The target is a CRISPR-associated protein of the VVA1548 family, from Pseudomonadota.

Target sequence, possibly a single domain: MTLWLVTRHAGALEWLARRGLQGGRIVPHLDPAWIQAGDRVVGTLPVQLVAAVCARGARYEHLSVMLPAELRGRELSADTLERHGARLEPYYAERIAAVRR

Starting nanobody, numbered sequentially along the chain: QVQLQESGGGLVQAGGSLRLSCAGSGRMSRIHLMAWFRQAPGKEREFVSSIYSSSGSTVYRDSVKGRFTIARDNAANAVYLQMNSLKPEDTAVYYCAAFDYLRNSLYWGQGTQVTVSS

Here is the predicted structure of the unmutated complex.
Amino acid sequence: MTLWLVTRHAGALEWLARRGLQGGRIVPHLDPAWIQAGDRVVGTLPVQLVAAVCARGARYEHLSVMLPAELRGRELSADTLERHGARLEPYYAERIAAVRR
Amino acid sequence: QVQLQESGGGLVQAGGSLRLSCAGSGRMSRIHLMAWFRQAPGKEREFVSSIYSSSGSTVYRDSVKGRFTIARDNAANAVYLQMNSLKPEDTAVYYCAAFDYLRNSLYWGQGTQVTVSS
């Protein structure tokens, strides 16, 4: 069972460490082929990657934060993330089967 | 709470076919995903294929795509793996798995041996 921290953002890593999520594998991008059953994935994945990691038996937790527009896209400190309500939210996602003709 | 029982493994020559079955019992209504994994001697268990219980969408490991087909029978609480064009590198113990993401529960079957001879 591997903990995957999908971010290169230092503030996010510090925020996660404050919550006891330190160590594990830190990657800037997740390849779903790396996932083993029972793995834990933490990050801000696009929905199709959330579905892909769930399809391989991993748990996904989203680092959720509501930022005003002027802060979006900036590297934020752990304190700034905390002040804006950063939290981990578990999600399960599945791709809906394609409609066949 | 969930029990899984695999069947259908065996010895087959390269190029042959096998169909694996996994019967589930217990609280199967809680299961979000059923999957097949395999483990060759001295290697880590690896993902083969999965199917979502609700949508029926499927995912395959690249090396088996086009050769293996996962299917489900929700009324029987079962999942199947049709394995065609088998290769010696497909030799492994194949495990059925079931996931309840709401309760963070992962269930495994006992495994069934698949051996592909050249």

All structures and binding effects described here are computed predictions, not experimental measurements.

Problem: With the starting nanobody as the template, can H32F with S54R be regarded as beneficial for predicted binding?

Solution: No, the pair is detrimental. In CDR1, His32 rests against the target's Tyr92 and makes a backbone hydrogen bond to it, while Ser54 in CDR2 only grazes the target's Glu94. The new design cannot be placed reliably, so neither edit can be singled out.

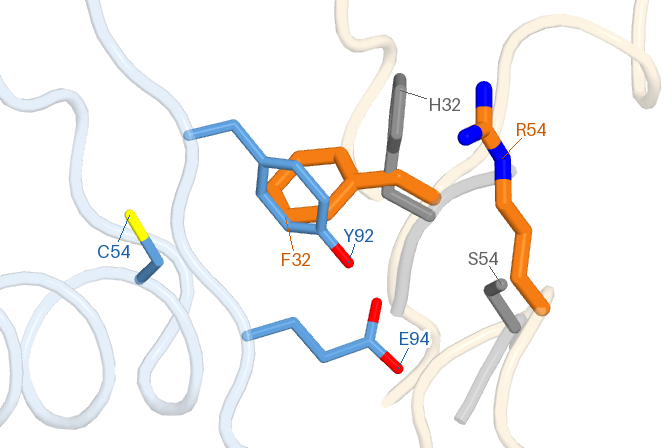
H32F and S54R near the target's Cys54, Tyr92 and Glu94, with old side chains gray, new ones orange and target residues blue. In every panel, a dashed line is a polar contact in that particular model; only those that persist from model to model count as bonds in the text.

Problem: Could you say whether S50K with Y52L is a favourable change for modelled binding?

Solution: It is highly unfavourable. In CDR2, Ser50 hydrogen-bonds to the backbone of the target's Ala55. Tyr52 bonds to the target backbone at Ala51, Ala55 and Ala93 and lies against Ala55, Tyr92 and Glu94. No dependable pose emerges, perhaps because lysine crowds the site or leucine cannot replace a flat ring.

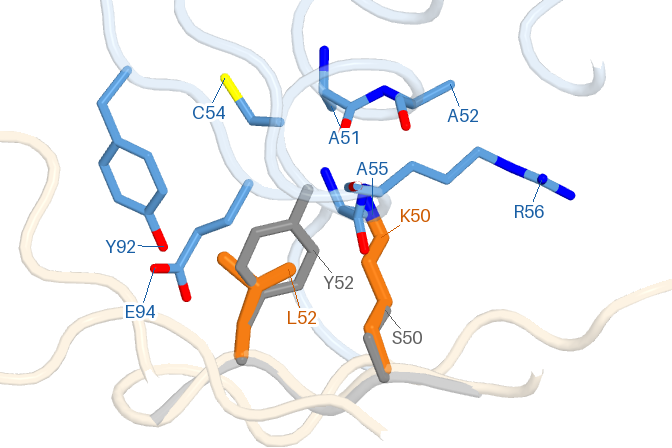
Y52L and S50K laid onto the template's pose, near the target's Ala55, Arg56 and Tyr92.

Problem: Does S55A with N104D do anything to predicted binding?

Solution: Not really, so the template stays. In CDR2, Ala55 keeps the backbone bond to the target's Glu94 but loses serine's side-chain bonds to Glu94 and Arg95, and Ser57 lets go of the target's Ala97. In CDR3, Asp104 adds a salt bridge to the target's Arg59, which asparagine simply touched. Gain and loss may cancel.

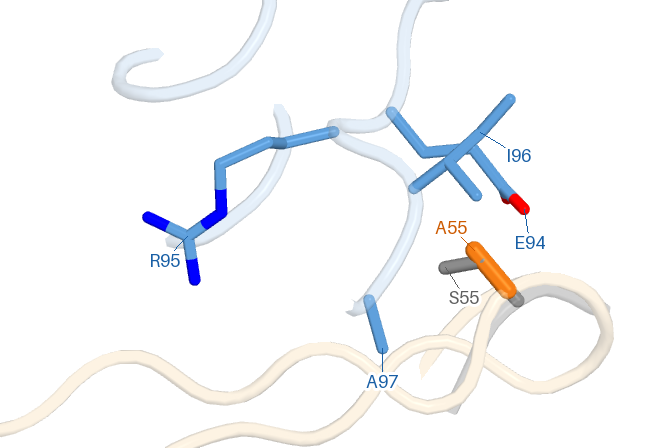
S55A beside the target's Glu94, Arg95 and Ile96.

Problem: Which direction does predicted binding move with Y52K and N104D?

Solution: Steeply downward, and the binding mode becomes uncertain. Since Asp104 was tolerated before, suspicion falls on Lys52, which puts a flexible, charged chain where a ring covered the target's Ala55 and Tyr92.

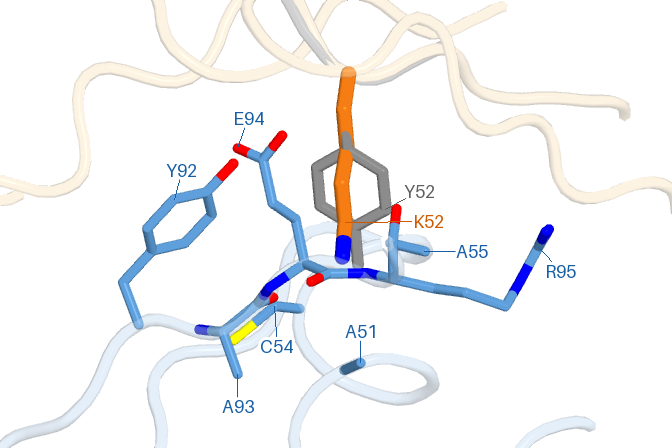
Y52K laid onto the template's pose, near the target's Ala55, Tyr92 and Glu94.

Problem: If Y52K and S55K were made, would you expect a stronger or weaker binder?

Solution: Much weaker, with no trustworthy pose. Both original residues touch the target's acidic Glu94, so lysines might look attractive. Any charge attraction apparently fails to repay the loss of the ring and the serine hydroxyl.

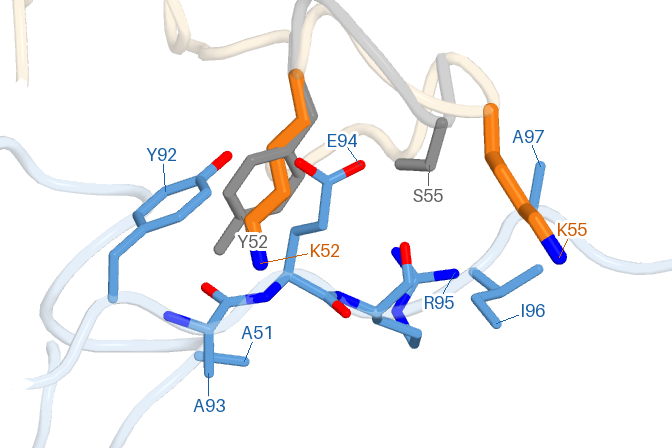
Y52K and S55K laid onto the template's pose, near the target's Tyr92, Glu94 and Ile96.

Problem: Can Y52K with T58V be regarded as beneficial in the model?

Solution: No, it is very detrimental, and the complex is again poorly defined. Thr58 in CDR2 bonds to the target's Arg95 through its backbone, which valine could also do. Lys52 remains the likelier cause.

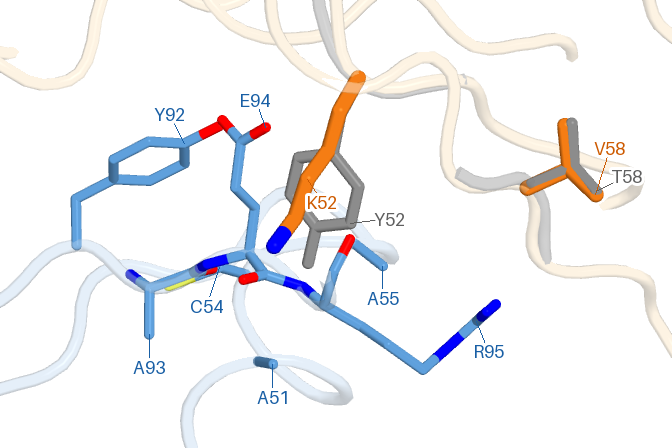
Y52K and T58V laid onto the template's pose, near the target's Ala55, Tyr92 and Arg95.

Problem: Is S57D with Y101N a favourable change for predicted binding?

Solution: No, it is strongly unfavourable. Ser57 in CDR2 bonds to the target backbone at Arg95 and Ala97. Tyr101 in CDR3 covers the target's Cys54, Gly57 and Tyr92 and bonds to the backbone of the first two. No reliable pose remains; asparagine may be too small and polar for that patch, though Asp57 could contribute.

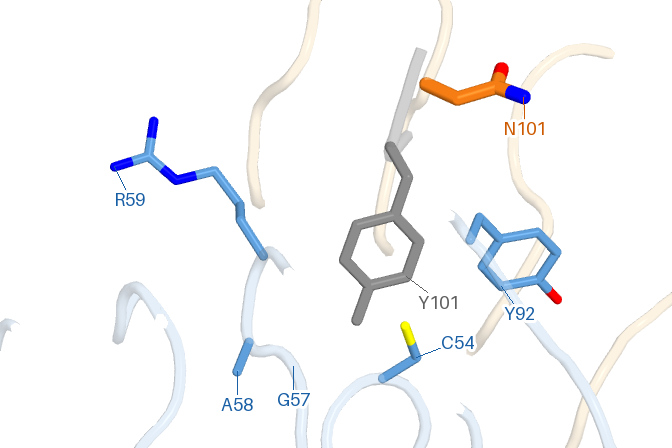
Y101N laid onto the template's pose, near the target's Cys54, Gly57 and Tyr92.

Problem: Does S57M with N104D do anything to modelled binding?

Solution: Not really, and the template is unchanged. Met57 trades hydrogen bonds for contact along the target's Arg95, Ile96 and Ala97, and Asp104 again pairs with the target's Arg59. However, the nanobody's Ser55 and Thr58 lose their bonds to Arg95, and Tyr101 loses its bond to the target's Gly57, plausibly offsetting the gains.

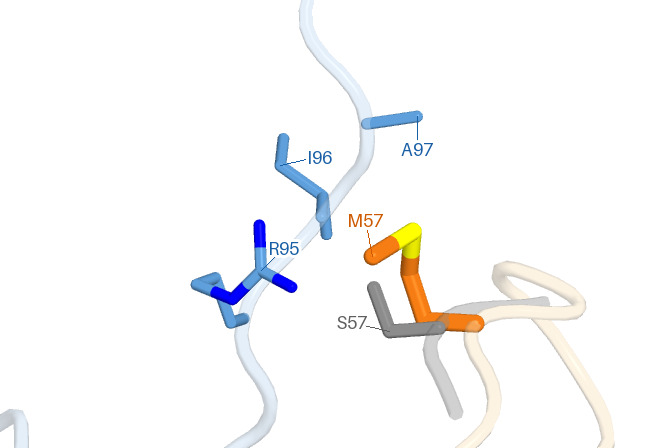
S57M alongside the target's Arg95, Ile96 and Ala97.

Problem: Which way does predicted binding move with Y52R and S57N?

Solution: Far downward, leaving the docking unresolved. Asparagine could still hydrogen-bond as Ser57 did, whereas arginine, like lysine, brings charge to the largely nonpolar site of Tyr52. That makes Arg52 the more probable cause.

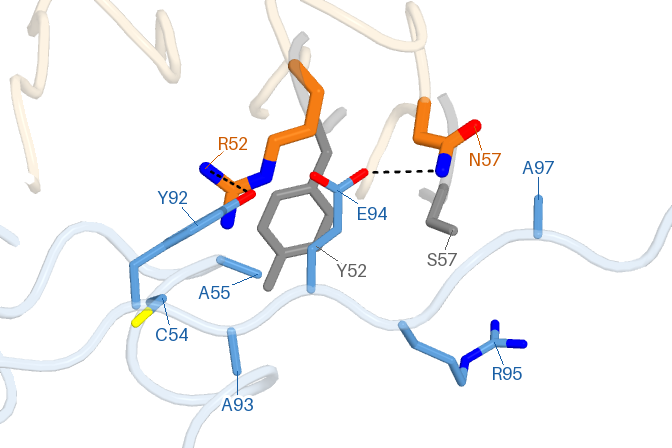
Y52R and S57N near the target's Ala55, Tyr92 and Arg95.

Problem: With S55K and Y101F, would you expect a stronger or weaker binder?

Solution: Weaker, and its placement is uncertain. Lys55 replaces a small residue fitted against the target's Glu94 and Ile96, while Phe101 keeps the ring but drops the hydroxyl that bonded to the target backbone. This design cannot separate the two effects.

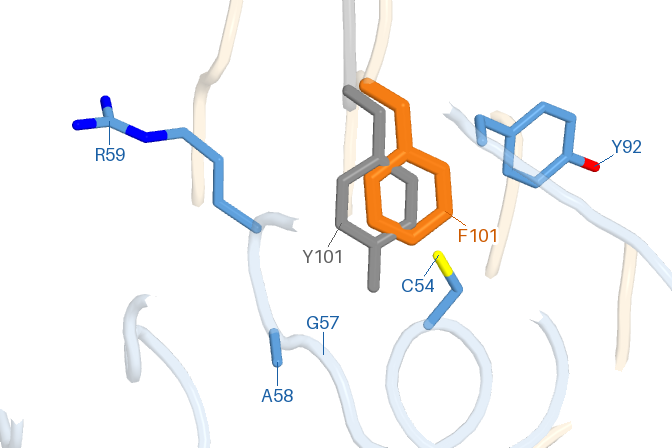
Y101F near the target's Cys54, Gly57 and Tyr92.

Problem: Can Y52F with N104D be regarded as beneficial for predicted engagement of the target?

Solution: Yes, greatly, and both edits enter the template. Phe52 gives up tyrosine's hydrogen bonds, keeps contact with the target's Ala55, Tyr92 and Glu94, and adds Cys54. Asp104 forms its salt bridge with the target's Arg59. Earlier designs with Asp104 brought no net gain, which suggests that a purely nonpolar ring suits position 52, although neither edit is tested alone.

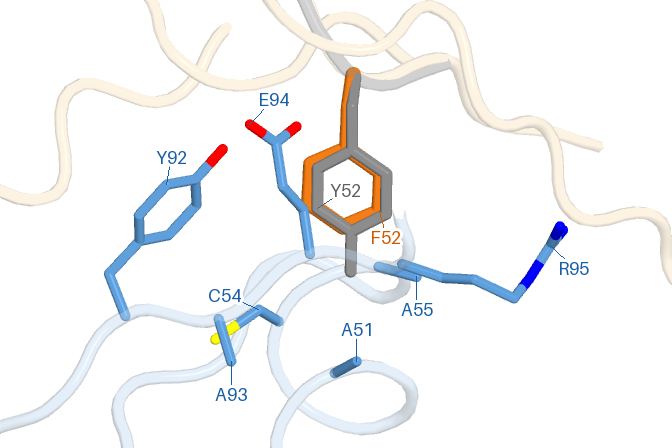
Y52F among the target's Cys54, Ala55, Tyr92 and Glu94.

Problem: Could you say whether S57N with Y101F is favourable for modelled binding?

Solution: Yes, it is, and this design becomes the template. Asn57 keeps the bond to the backbone of the target's Arg95, with less surface contact. Phe101 sheds its backbone bonds and its contact with the target's Ala58 but still covers Cys54, Gly57 and Tyr92. Ser55 also loses some contact with the target's Glu94 and its bond to Arg95. These losses do not explain the gain, though it hints that Lys55 was the liability in the earlier Phe101 design.

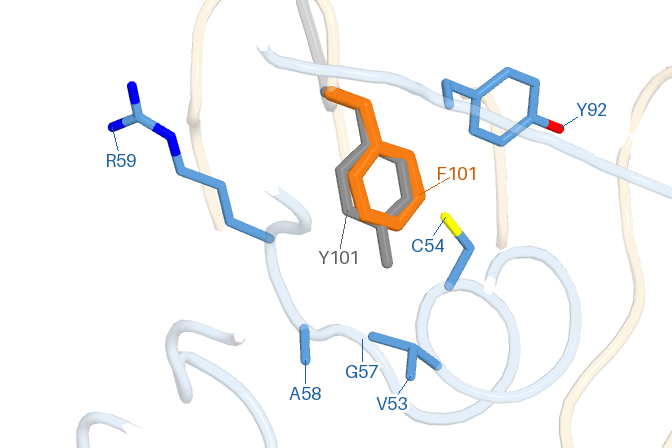
Y101F against the target's Cys54, Gly57 and Tyr92.

Problem: Does F101N with D104W do anything to predicted binding?

Solution: Yes, it weakens it sharply, and no credible pose is found. CDR3 gives up both its ring over the target's Cys54 and Tyr92 and the charge that paired with Arg59. Either loss could matter.

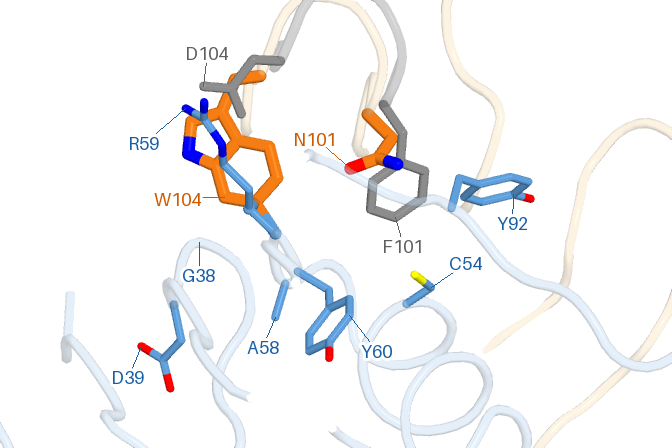
D104W and F101N near the target's Cys54, Arg59 and Tyr92.

Problem: Which direction does modelled binding move with S50G and F99Y?

Solution: A long way down, with no settled pose. Gly50 lacks the hydroxyl that bonded to the target's Ala55. Tyr99 adds one where the CDR3 phenylalanine met the target's Ala37 and Gly57, possibly leaving a polar group without room or a partner.

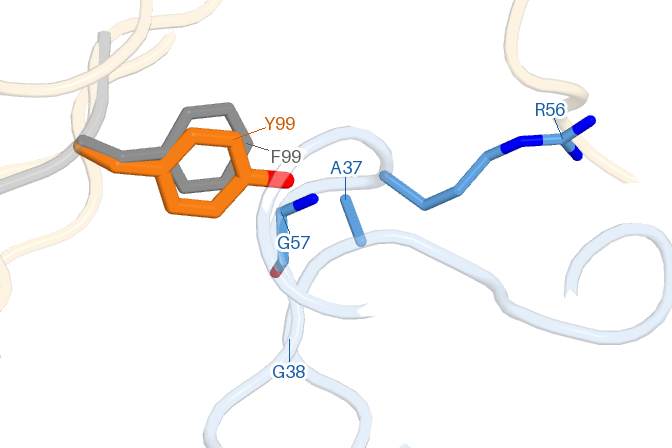
F99Y laid onto the template's pose, near the target's Ala37 and Gly57.

Problem: If S55L and L106F were made, would the predicted binder be stronger or weaker?

Solution: Far weaker, and its position is in doubt. Leu55 cannot make serine's side-chain bond to the target's Glu94, but alanine was tolerated there, so bulk is the more plausible problem. Phe106 may also crowd the target's Ala37, which the CDR3 leucine touched.

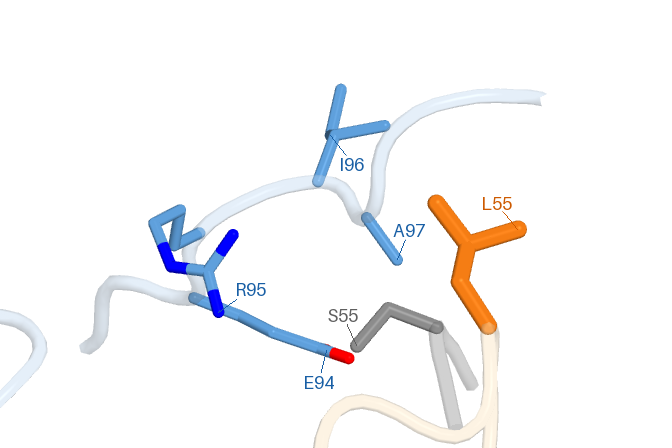
S55L near the target's Glu94 and Ile96.

Problem: Can L102R with L106Q be regarded as beneficial for predicted binding?

Solution: Yes, and both CDR3 edits join the template. Position 102 has no consistent target contact before or after. Gln106 gives up leucine's contact with the target's Ala37 and merely brushes Gly38. The contacts do not account for the improvement, though polar residues may suit these peripheral positions.

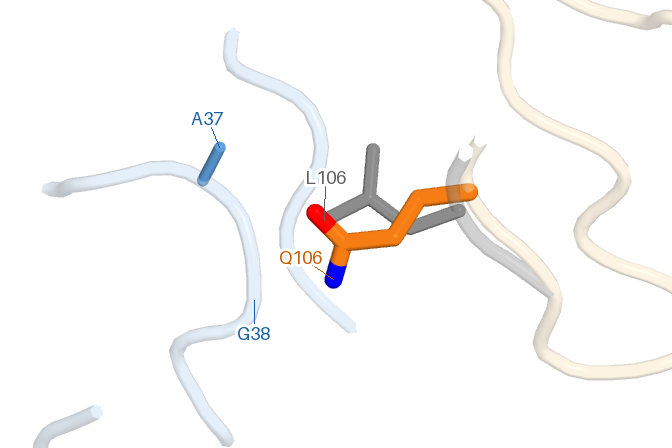
L106Q near the target's Ala37 and Gly38.

Problem: Is L33N with F101Y a favourable change in the model?

Solution: No, it is unfavourable, so the template stays. In CDR1, Asn33 swaps leucine's nonpolar contact with the target's Ala55 for bonds to the backbone of Cys54 and Ala55. Tyr101 regains bonds to the target's Cys54 and Gly57, and Ser50 now also leans on Ala55. The new hydrogen bonds may not repay the cost of stripping water from these polar groups.

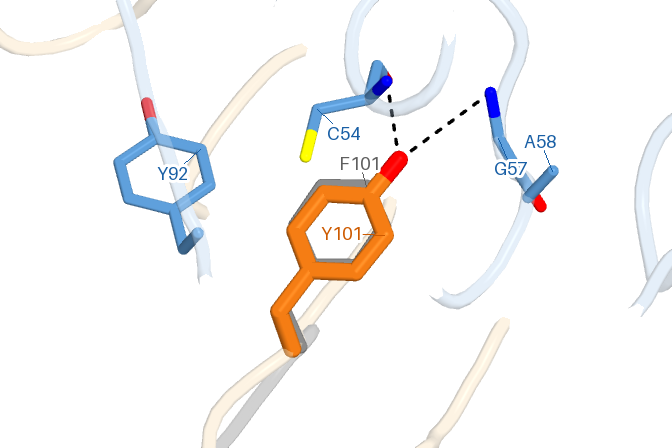
F101Y beside the target's Cys54, Gly57 and Tyr92.

The best design carries Y52F, S57N, Y101F, L102R, N104D and L106Q. It is predicted to bind far better than the starting nanobody, with a confidently modelled interface.

Final sequence: QVQLQESGGGLVQAGGSLRLSCAGSGRMSRIHLMAWFRQAPGKEREFVSSIFSSSGNTVYRDSVKGRFTIARDNAANAVYLQMNSLKPEDTAVYYCAAFDFRRDSQYWGQGTQVTVSS

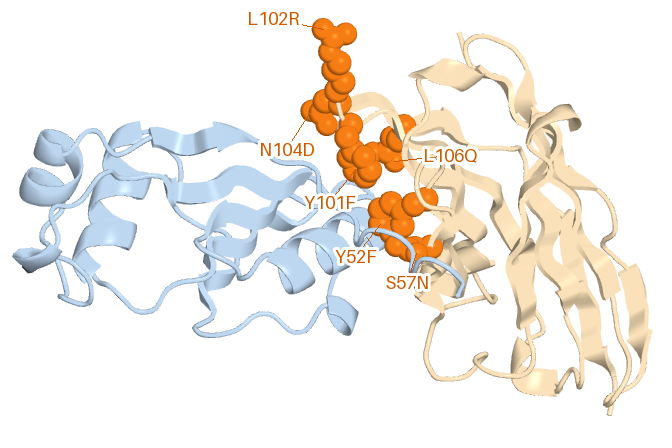
The final complex, with the target pale blue, the nanobody pale orange and side chains that differ from the start shown as orange spheres.

For this target, the predictions favour nonpolar cover over Cys54, Ala55, Gly57 and Tyr92, supplied chiefly by the nanobody's Phe52, Phe99 and Phe101, with Leu33 and Val59 alongside. His32 also meets the target's Tyr92, while framework residues Phe37 and Trp108 meet Ala37 and Phe47 meets Arg56. Around this core, the favoured nanobody has small polar partners: Ser50 for the target's Ala55 backbone, Ser55 for Glu94 and Asn57 for the Arg95 backbone. Acidic Asp104 pairs with the target's Arg59, and positions 102 and 106 accept polar residues.

Because the edits come in pairs, individual preferences remain inferences. In the nanobody, the predictions argue against charge or loss of the ring at 52, asparagine at 101, bulk at 55 and replacing Ser50. They also discourage trading nonpolar side chains in the core for polar ones merely to gain hydrogen bonds.